Side-chain edits in a minibinder against a class I SAM-dependent methyltransferase

The target was a class I SAM-dependent methyltransferase from Gammaproteobacteria.

Target sequence: MESWESFYMLELAKTASKNGGRILEVGFGLGIASRHIQSFGISEHVIIEANVDVFKTLIEFSKTAEYKVIPILGKWESVIDLLADEYFDGVLYDTYPLNEEQMHSHQFAFIHKAKRIMKSGGRLTYCNLTSWGNLRKEYTSVELFKLTQAPKIEKAGFRNYSFHIVEVNPPETCPYYNFNDVIVPCVRKD

Starting binder: MKKEKIDLSNLSVEEKIKIIEEMMGGNVEIIKYISKFSEEELDEILQDLLNVFKSKEVIEELQ

Modelled complex:
């Protein structure tokens, strides 16, 4: 993980964890965002991971984490309908689509389903590096959020959303992101 | 809201593993992984999952 990616993951984790409480993270990966979430005053950290090999590393992480980690093995699509209503104070979505057709839509399918499991006042954010990097070729950061994301957030039933822009310095050799800024979205359940 | 306490004393190790699998959407890969856990570890996992999930239906099936 590059230092600029870790800084961006910190901003996402801060956004999701700002109010503390119960945090849902979809996608463990290398655990960078997860360690950042653990640096905030939270009460519970539920992590959904679909990859069995990555899940083994998530189990190891959970044994040493400061705040309780509840690892769940599975695809979020299969798990989310089974989760309790109005349980989470914060949500961070950072995973890949099932296919190319869903490259820029899978986050909004998740956001639509996430409304039920979020508490009133809950905060949700999602990563804009992986599937969104291609759209940054056609859109500025502001255009990306306002034209391509906000309408879908509203269609998912949220009326309270915002974003801010963070500066990043990816190396010129970075194969997936060549821009010097990236958005940090925040979707709130009224 | 305080977390619910669930009495696990009537469940065998095999039953605990099955419930965890069901709560993870019928993901059979979890059986391979959790079969290596001690009963104490399974109890912790199960208590946590019963609070995170819509656990009332699962609890009713167990009792």
């Amino acid at each position: 993980m590059e230092s600029w990616e870790s800084f961006y993951m910190l901003e996402l984790a801060k956004t999701a964890s700002k109010n503390g409480g119960r945090i849902l993270e979809v996608g463990f990966g290398l655990g960078i965002a997860s360690r950042h979430i653990q640096s905030f005053g939270i009460s519970e950290h539920v992590i959904i991971e679909a990859n069995v090999d990555v899940f083994k590393t998530l189990i190891e992480f959970s044994k040493t984490a400061e705040y309780k980690v509840i690892p769940i093995l599975g695809k979020w699509e299969s798990v989310i309908d089974l989760l309790a209503d109005e349980y989470f104070d914060g949500v961070l979505y950072d995973t890949y689509p099932l296919n190319e057709e869903q490259m820029h839509s899978h986050q909004f399918a998740f956001i639509h389903k996430a409304k039920r499991i979020m508490k009133s006042g809950g905060r949700l954010t999602y990563c804009n590096l992986t599937s969104w990097g291609n759209l940054r070729k056609e859109y500025t950061s502001v255009e990306l959020f306002k034209l391509t994301q906000a309408p879908k957030i509203e269609k998912a039933g949220f009326r309270n959303y915002s974003f801010h822009i963070v500066e990043v310095n990816p190396p010129e050799t970075c194969p997936y992101y060549n821009f010097n800024d990236v958005i940090v979205p925040c979707v709130r359940k009224d | 809201m305080k977390k619910e306490k669930i009495d696990l004393s009537n469940l065998s190790v095999e039953e605990k593993i099955k419930i965890i699998e069901e709560m993870m959407g019928g993901n059979v890969e979890i059986i391979k992984y959790i079969s290596k856990f001690s009963e104490e570890e399974l109890d912790e996992i199960l208590q946590d999952l019963l609070n995170v999930f819509k656990s009332k239906e699962v609890i009713e099936e167990l009792q």

All structures and binding effects described here were computed, not measured, so however plausible they seem, they remain predictions.

1. The first step changed binder leucine 49 to phenylalanine, which kept predicted affinity at the level of the parent sequence (the best design so far, here the starting binder). Leu49, in helix 3, had rested against the target's Ile72, whereas the phenylalanine lay against the target's Ile70. The larger side chain apparently traded one hydrophobic contact for a comparable one, and the edit was not kept.

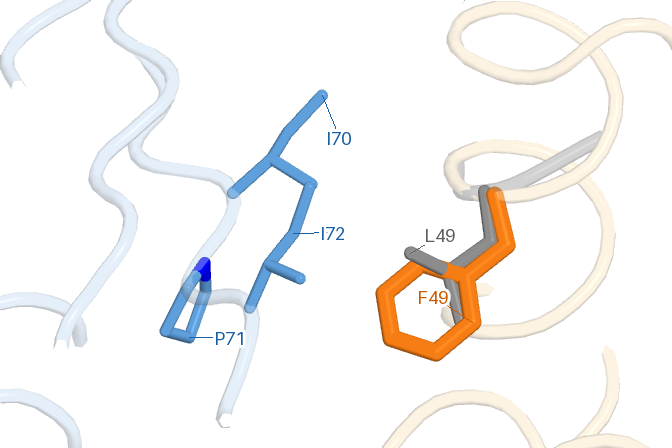
Leucine 49 to phenylalanine, with the old side chain in gray, the new one in orange and target residues Ile70, Pro71 and Ile72 in blue. The close-ups each come from a single predicted structure, whose polar contacts are dashed; a bond that most other predictions lack is treated as absent in the text.

2. When binder lysine 54 was changed to aspartate, affinity was expected to stay put. This loop lysine had touched the target's Leu82 and hydrogen bonded to the target backbone at Asp81 and Leu82, but it also sat near the positive charge of target Arg116. Aspartate exchanged all of this for a contact with target Ala84. Relief from charge repulsion may have offset the lost bonds. The parent sequence retained lysine.

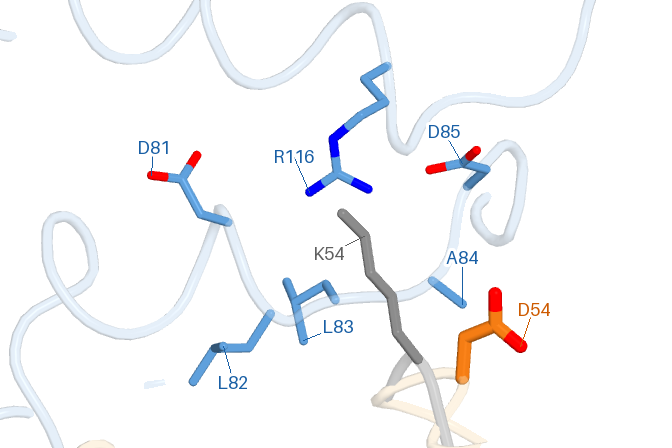
Lysine 54 to aspartate, shown with target residues Asp81 through Asp85 and Arg116.

3. With the edit of binder asparagine 51 to aspartate, modelled binding held steady. Either side chain at this helix 3 position only grazed the target's Ala84 and Tyr87, so the added charge probably had little to act on. Elsewhere, a salt bridge between binder Lys3 and target Glu44 disappeared at no evident cost. The edit was set aside.

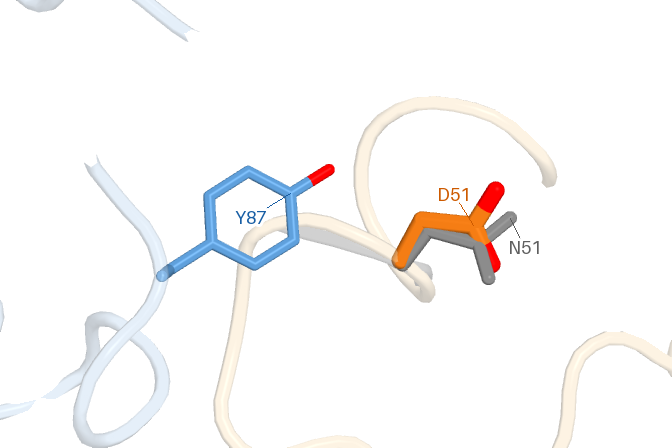
Asparagine 51 to aspartate, beside the target's Tyr87.

4. Following the edit of glycine 25 to valine, the binder was predicted to hold the target about as tightly as the parent sequence did. Position 25 lay in the loop after binder helix 1, and neither residue made a lasting contact with the target. Replacing a loop glycine with a branched residue can strain the backbone, but no net penalty showed here. Glycine stayed.

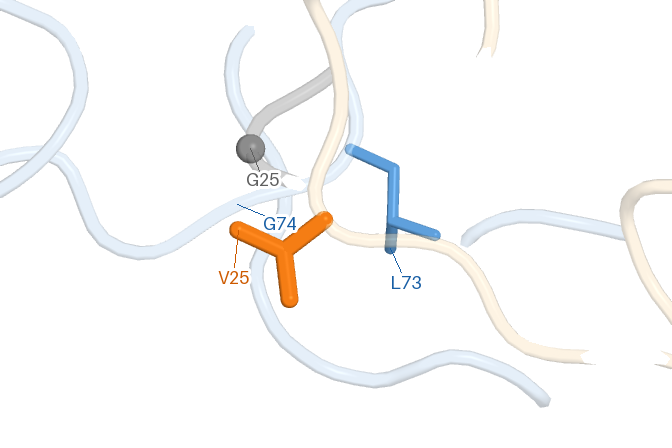
Glycine 25 to valine near target Leu73 and Gly74, with the old binder superimposed on the new pose.

5. The edit of binder aspartate 48 to asparagine was assessed next, and the computed verdict was detrimental. From helix 3, Asp48 had leaned on the target's Lys68 and Ile70 and formed a salt bridge with that lysine. Asparagine still touched both, but offered the lysine only a hydrogen bond. Binder Val52 also lost its contact with target Ile70, while binder Met24 gained one with target Phe55. Because aspartate and asparagine are nearly the same shape, the missing negative charge was the likeliest cause. The edit was rejected.

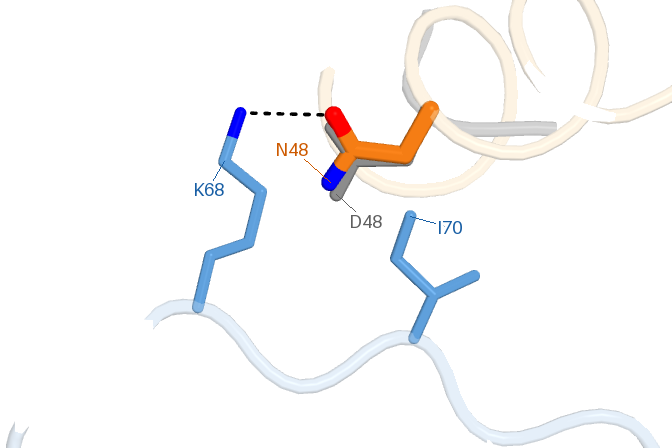
Aspartate 48 to asparagine, with the target's Lys68 and Ile70.

6. Taking the parent sequence as the baseline, changing binder methionine 24 to tyrosine raised predicted affinity. Met24, in helix 1, had lain against the target's Ile72 and Leu73. Tyrosine preserved those contacts, reached target Phe55 and hydrogen bonded to the backbone of target Pro71. A ring tipped with a hydroxyl plausibly suited this patch, where hydrophobic side chains adjoined accessible backbone. In helix 2, binder Tyr33 gained a hydrogen bond to target Glu60, and binder Glu29 formed a salt bridge with target Lys56 while nearing the like charge of target Asp53. The Tyr24 variant became the parent sequence.

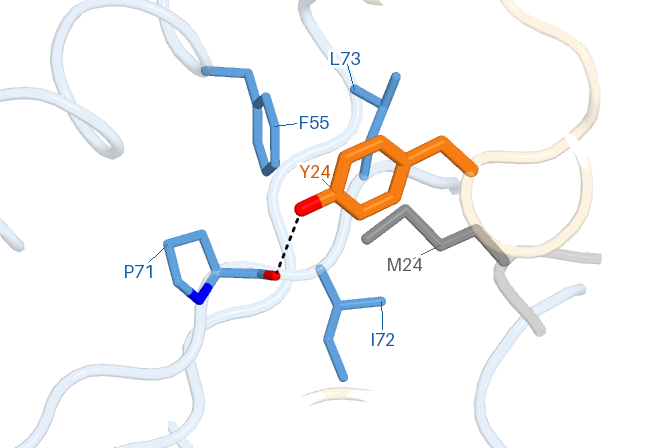
Methionine 24 to tyrosine, among target residues Phe55, Pro71, Ile72 and Leu73.

7. For the edit of binder glutamate 29 to threonine, the prediction was that affinity would stay about where it was. The shorter side chain in helix 2 still met the target's Val52, but gave up the packing and salt bridge with target Lys56. It also removed the negative charge near target Asp53, and binder Ile30 picked up a contact with target Ile59. Losing an attraction and a repulsion together may have amounted to an even trade. Glu29 was retained.

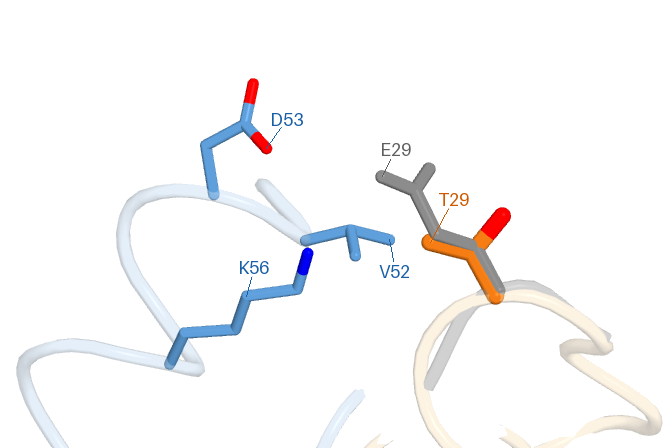
Glutamate 29 to threonine, with target Val52, Asp53 and Lys56.

8. With binder lysine 2 changed to valine, computed binding was essentially unchanged. The lysine, in the loop at the N terminus, had only brushed the target's Arg22, and valine found no stable partner on the target. There seemed to be little to lose or gain here, and the edit was not carried forward.

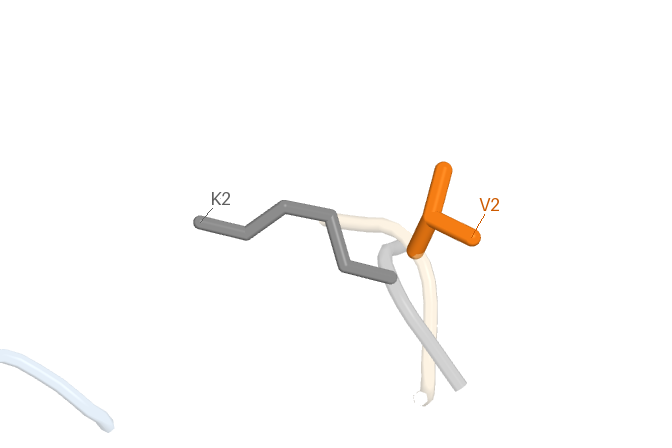
Lysine 2 to valine, with no target residue near enough to be drawn.

9. After the edit of isoleucine 45 to tyrosine, the binder was predicted to bind far more tightly than the parent sequence. Ile45, in helix 3, had made no consistent contact with the target, but the longer tyrosine settled against target Pro71 and hydrogen bonded to its backbone. Binder Tyr24 moved its own hydrogen bond from that backbone to the backbone of target Leu73 and let go of target Phe55. Binder Tyr33 gained contact with that phenylalanine and a hydrogen bond to the backbone of target Val52, while binder Asn27 parted from target Leu73. Aromatic rings pack well against proline, so the large gain probably reflected both the new anchor and the rearrangement around it. This design, carrying Tyr24 and Tyr45, became the parent sequence.

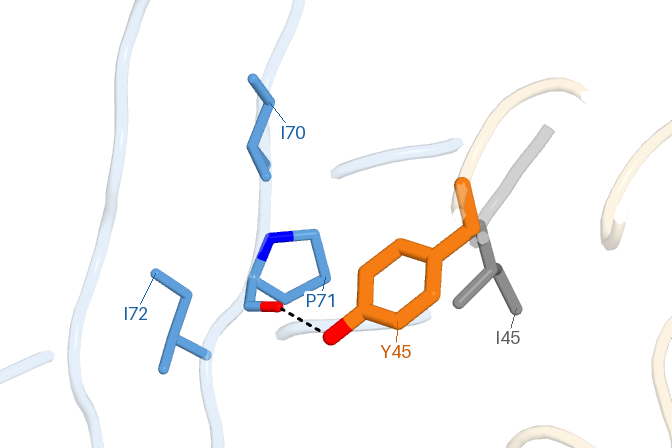
Isoleucine 45 to tyrosine, alongside target Ile70, Pro71 and Ile72.

10. The next step took binder valine 52 to alanine, and the predicted effect was inconsequential. Trimming this helix 3 side chain removed its contacts with the target's Val46 and Ile70. The contact with target Tyr87 survived, as did the main-chain hydrogen bond with target Ala84, which suggested that backbone placement mattered more here than hydrophobic bulk. The parent sequence kept valine.

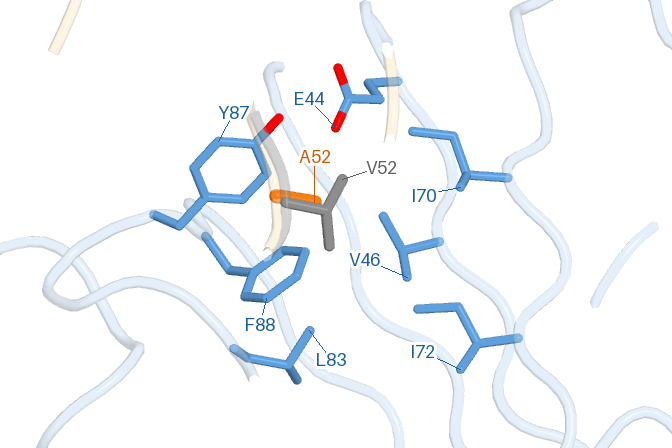
Valine 52 to alanine, with surrounding target residues including Val46, Ile70 and Tyr87.

11. Relative to the parent sequence, changing binder tyrosine 33 to phenylalanine left modelled affinity at baseline. Without the hydroxyl, this helix 2 residue could no longer hydrogen bond to the backbone of target Val52. The ring touched that valine instead and remained against the target's Phe55, Lys56, Ile59 and Leu73, so it appeared to do most of the work at this position. Separately, binder Lys3 came near the like charge of target Arg22. The edit was not adopted.

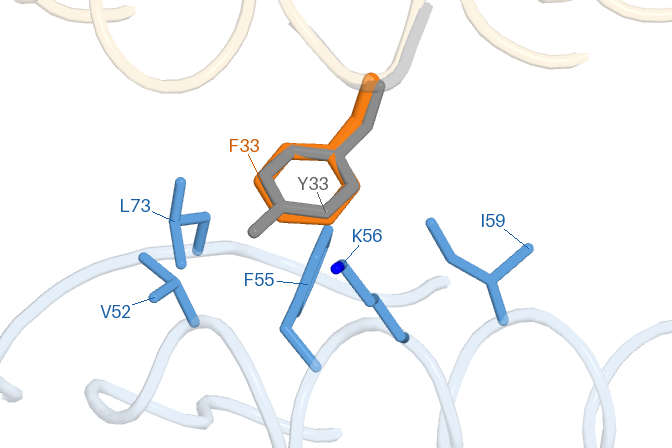
Tyrosine 33 to phenylalanine, among target Val52, Phe55, Lys56, Ile59 and Leu73.

12. In the case of binder valine 58 to isoleucine, affinity was expected to remain much the same. Neither residue engaged the target steadily from helix 4, so the extra carbon presumably had no target surface to cover. Binder Phe53 lost contact with target Leu82, a shift with no obvious link to the edit. Val58 stayed in place.

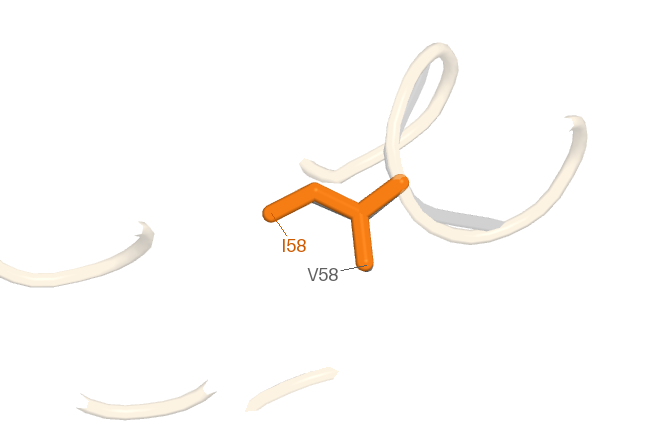
Valine 58 to isoleucine, with no target residue within drawing range.

13. With the edit of binder methionine 23 to leucine, predicted binding neither improved nor weakened appreciably. Although it adjoined Tyr24 in helix 1, this position only skimmed the target's Leu82 with either side chain. Binder Lys54 came into contact with the same leucine, to no apparent benefit. The result fitted a conservative hydrophobic swap at the rim of the interface, and methionine was kept.

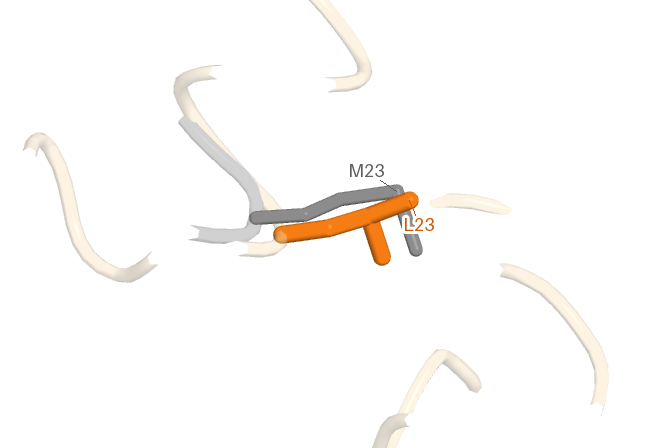
Methionine 23 to leucine, with no target residue close enough to appear.

14. Following the change of valine 13 to lysine, the binder was expected to bind about as tightly as the parent sequence. This part of binder helix 1 had no persistent contact with the target before or after, which probably explained why replacing a hydrophobic residue with a charged one mattered so little. The edit was left out.

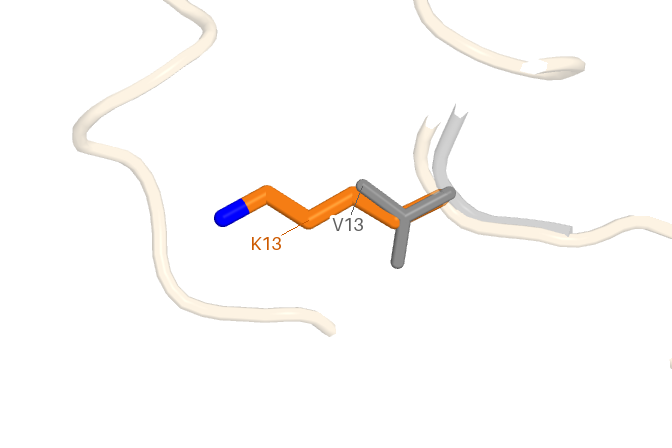
Valine 13 to lysine, with no target residue near enough to show.

15. Binder lysine 54 to glutamine was evaluated, and the computed verdict was neutral. Glutamine preserved the loop's main-chain hydrogen bond with target Leu82 and removed the positive charge near target Arg116. It lost the bond to the backbone of target Asp81, but bonded to target Asp85 and the backbone of target Leu83. Since aspartate had also made little difference in an earlier parent sequence, the position seemed to tolerate polar side chains whatever their charge. Lysine was retained.

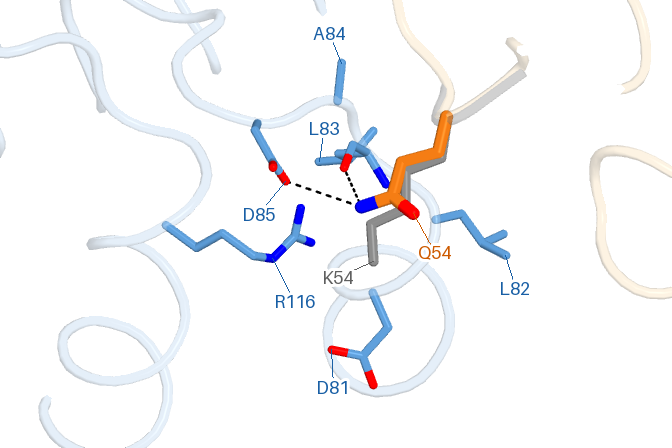
Lysine 54 to glutamine, with target residues Asp81 through Asp85 and Arg116.

The best design overall came from step 9. It combined methionine 24 to tyrosine with isoleucine 45 to tyrosine, was predicted to bind far better than the starting binder, and had a confidently modelled interface.

Final binder: MKKEKIDLSNLSVEEKIKIIEEMYGGNVEIIKYISKFSEEELDEYLQDLLNVFKSKEVIEELQ

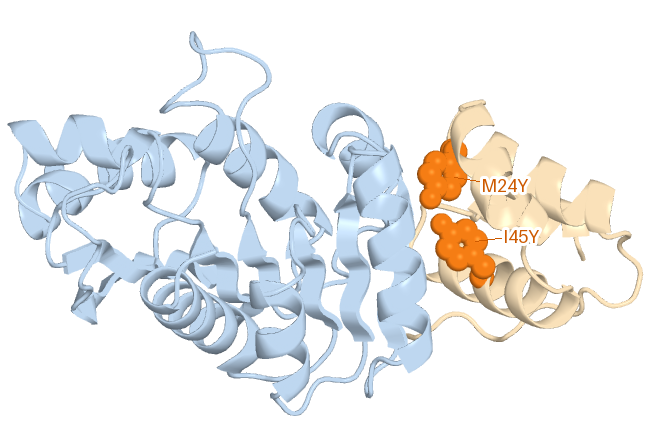
The whole final complex, with the target in pale blue, the binder in pale orange and the side chains of Tyr24 and Tyr45 as orange spheres.

Against this target, the predictions favored aromatic side chains gathered around the target strand from Ile70 to Leu73 and the nearby helix bearing Phe55. Tyrosine was preferred over the original residues at binder positions 45 and 24, probably because it could both cover hydrophobic surface and hydrogen bond to the strand's backbone. At binder position 33, an aromatic ring served with or without the hydroxyl. Position 48 favored a negative charge facing target Lys68, which also paired with binder Glu44 in the final model. Binder Ile30 and Phe53 supplied further hydrophobic packing, though neither was varied.

Binder positions 52 and 54 held the target's Ala84 and Leu82 through main-chain hydrogen bonds and were more permissive, accepting a small hydrophobic residue at 52 and assorted polar residues at 54. The edit the predictions argued against was neutralizing Asp48. They also offered little reward for swaps at the rim or away from the interface, unless the new side chain could reach the target and engage it, as Tyr45 did.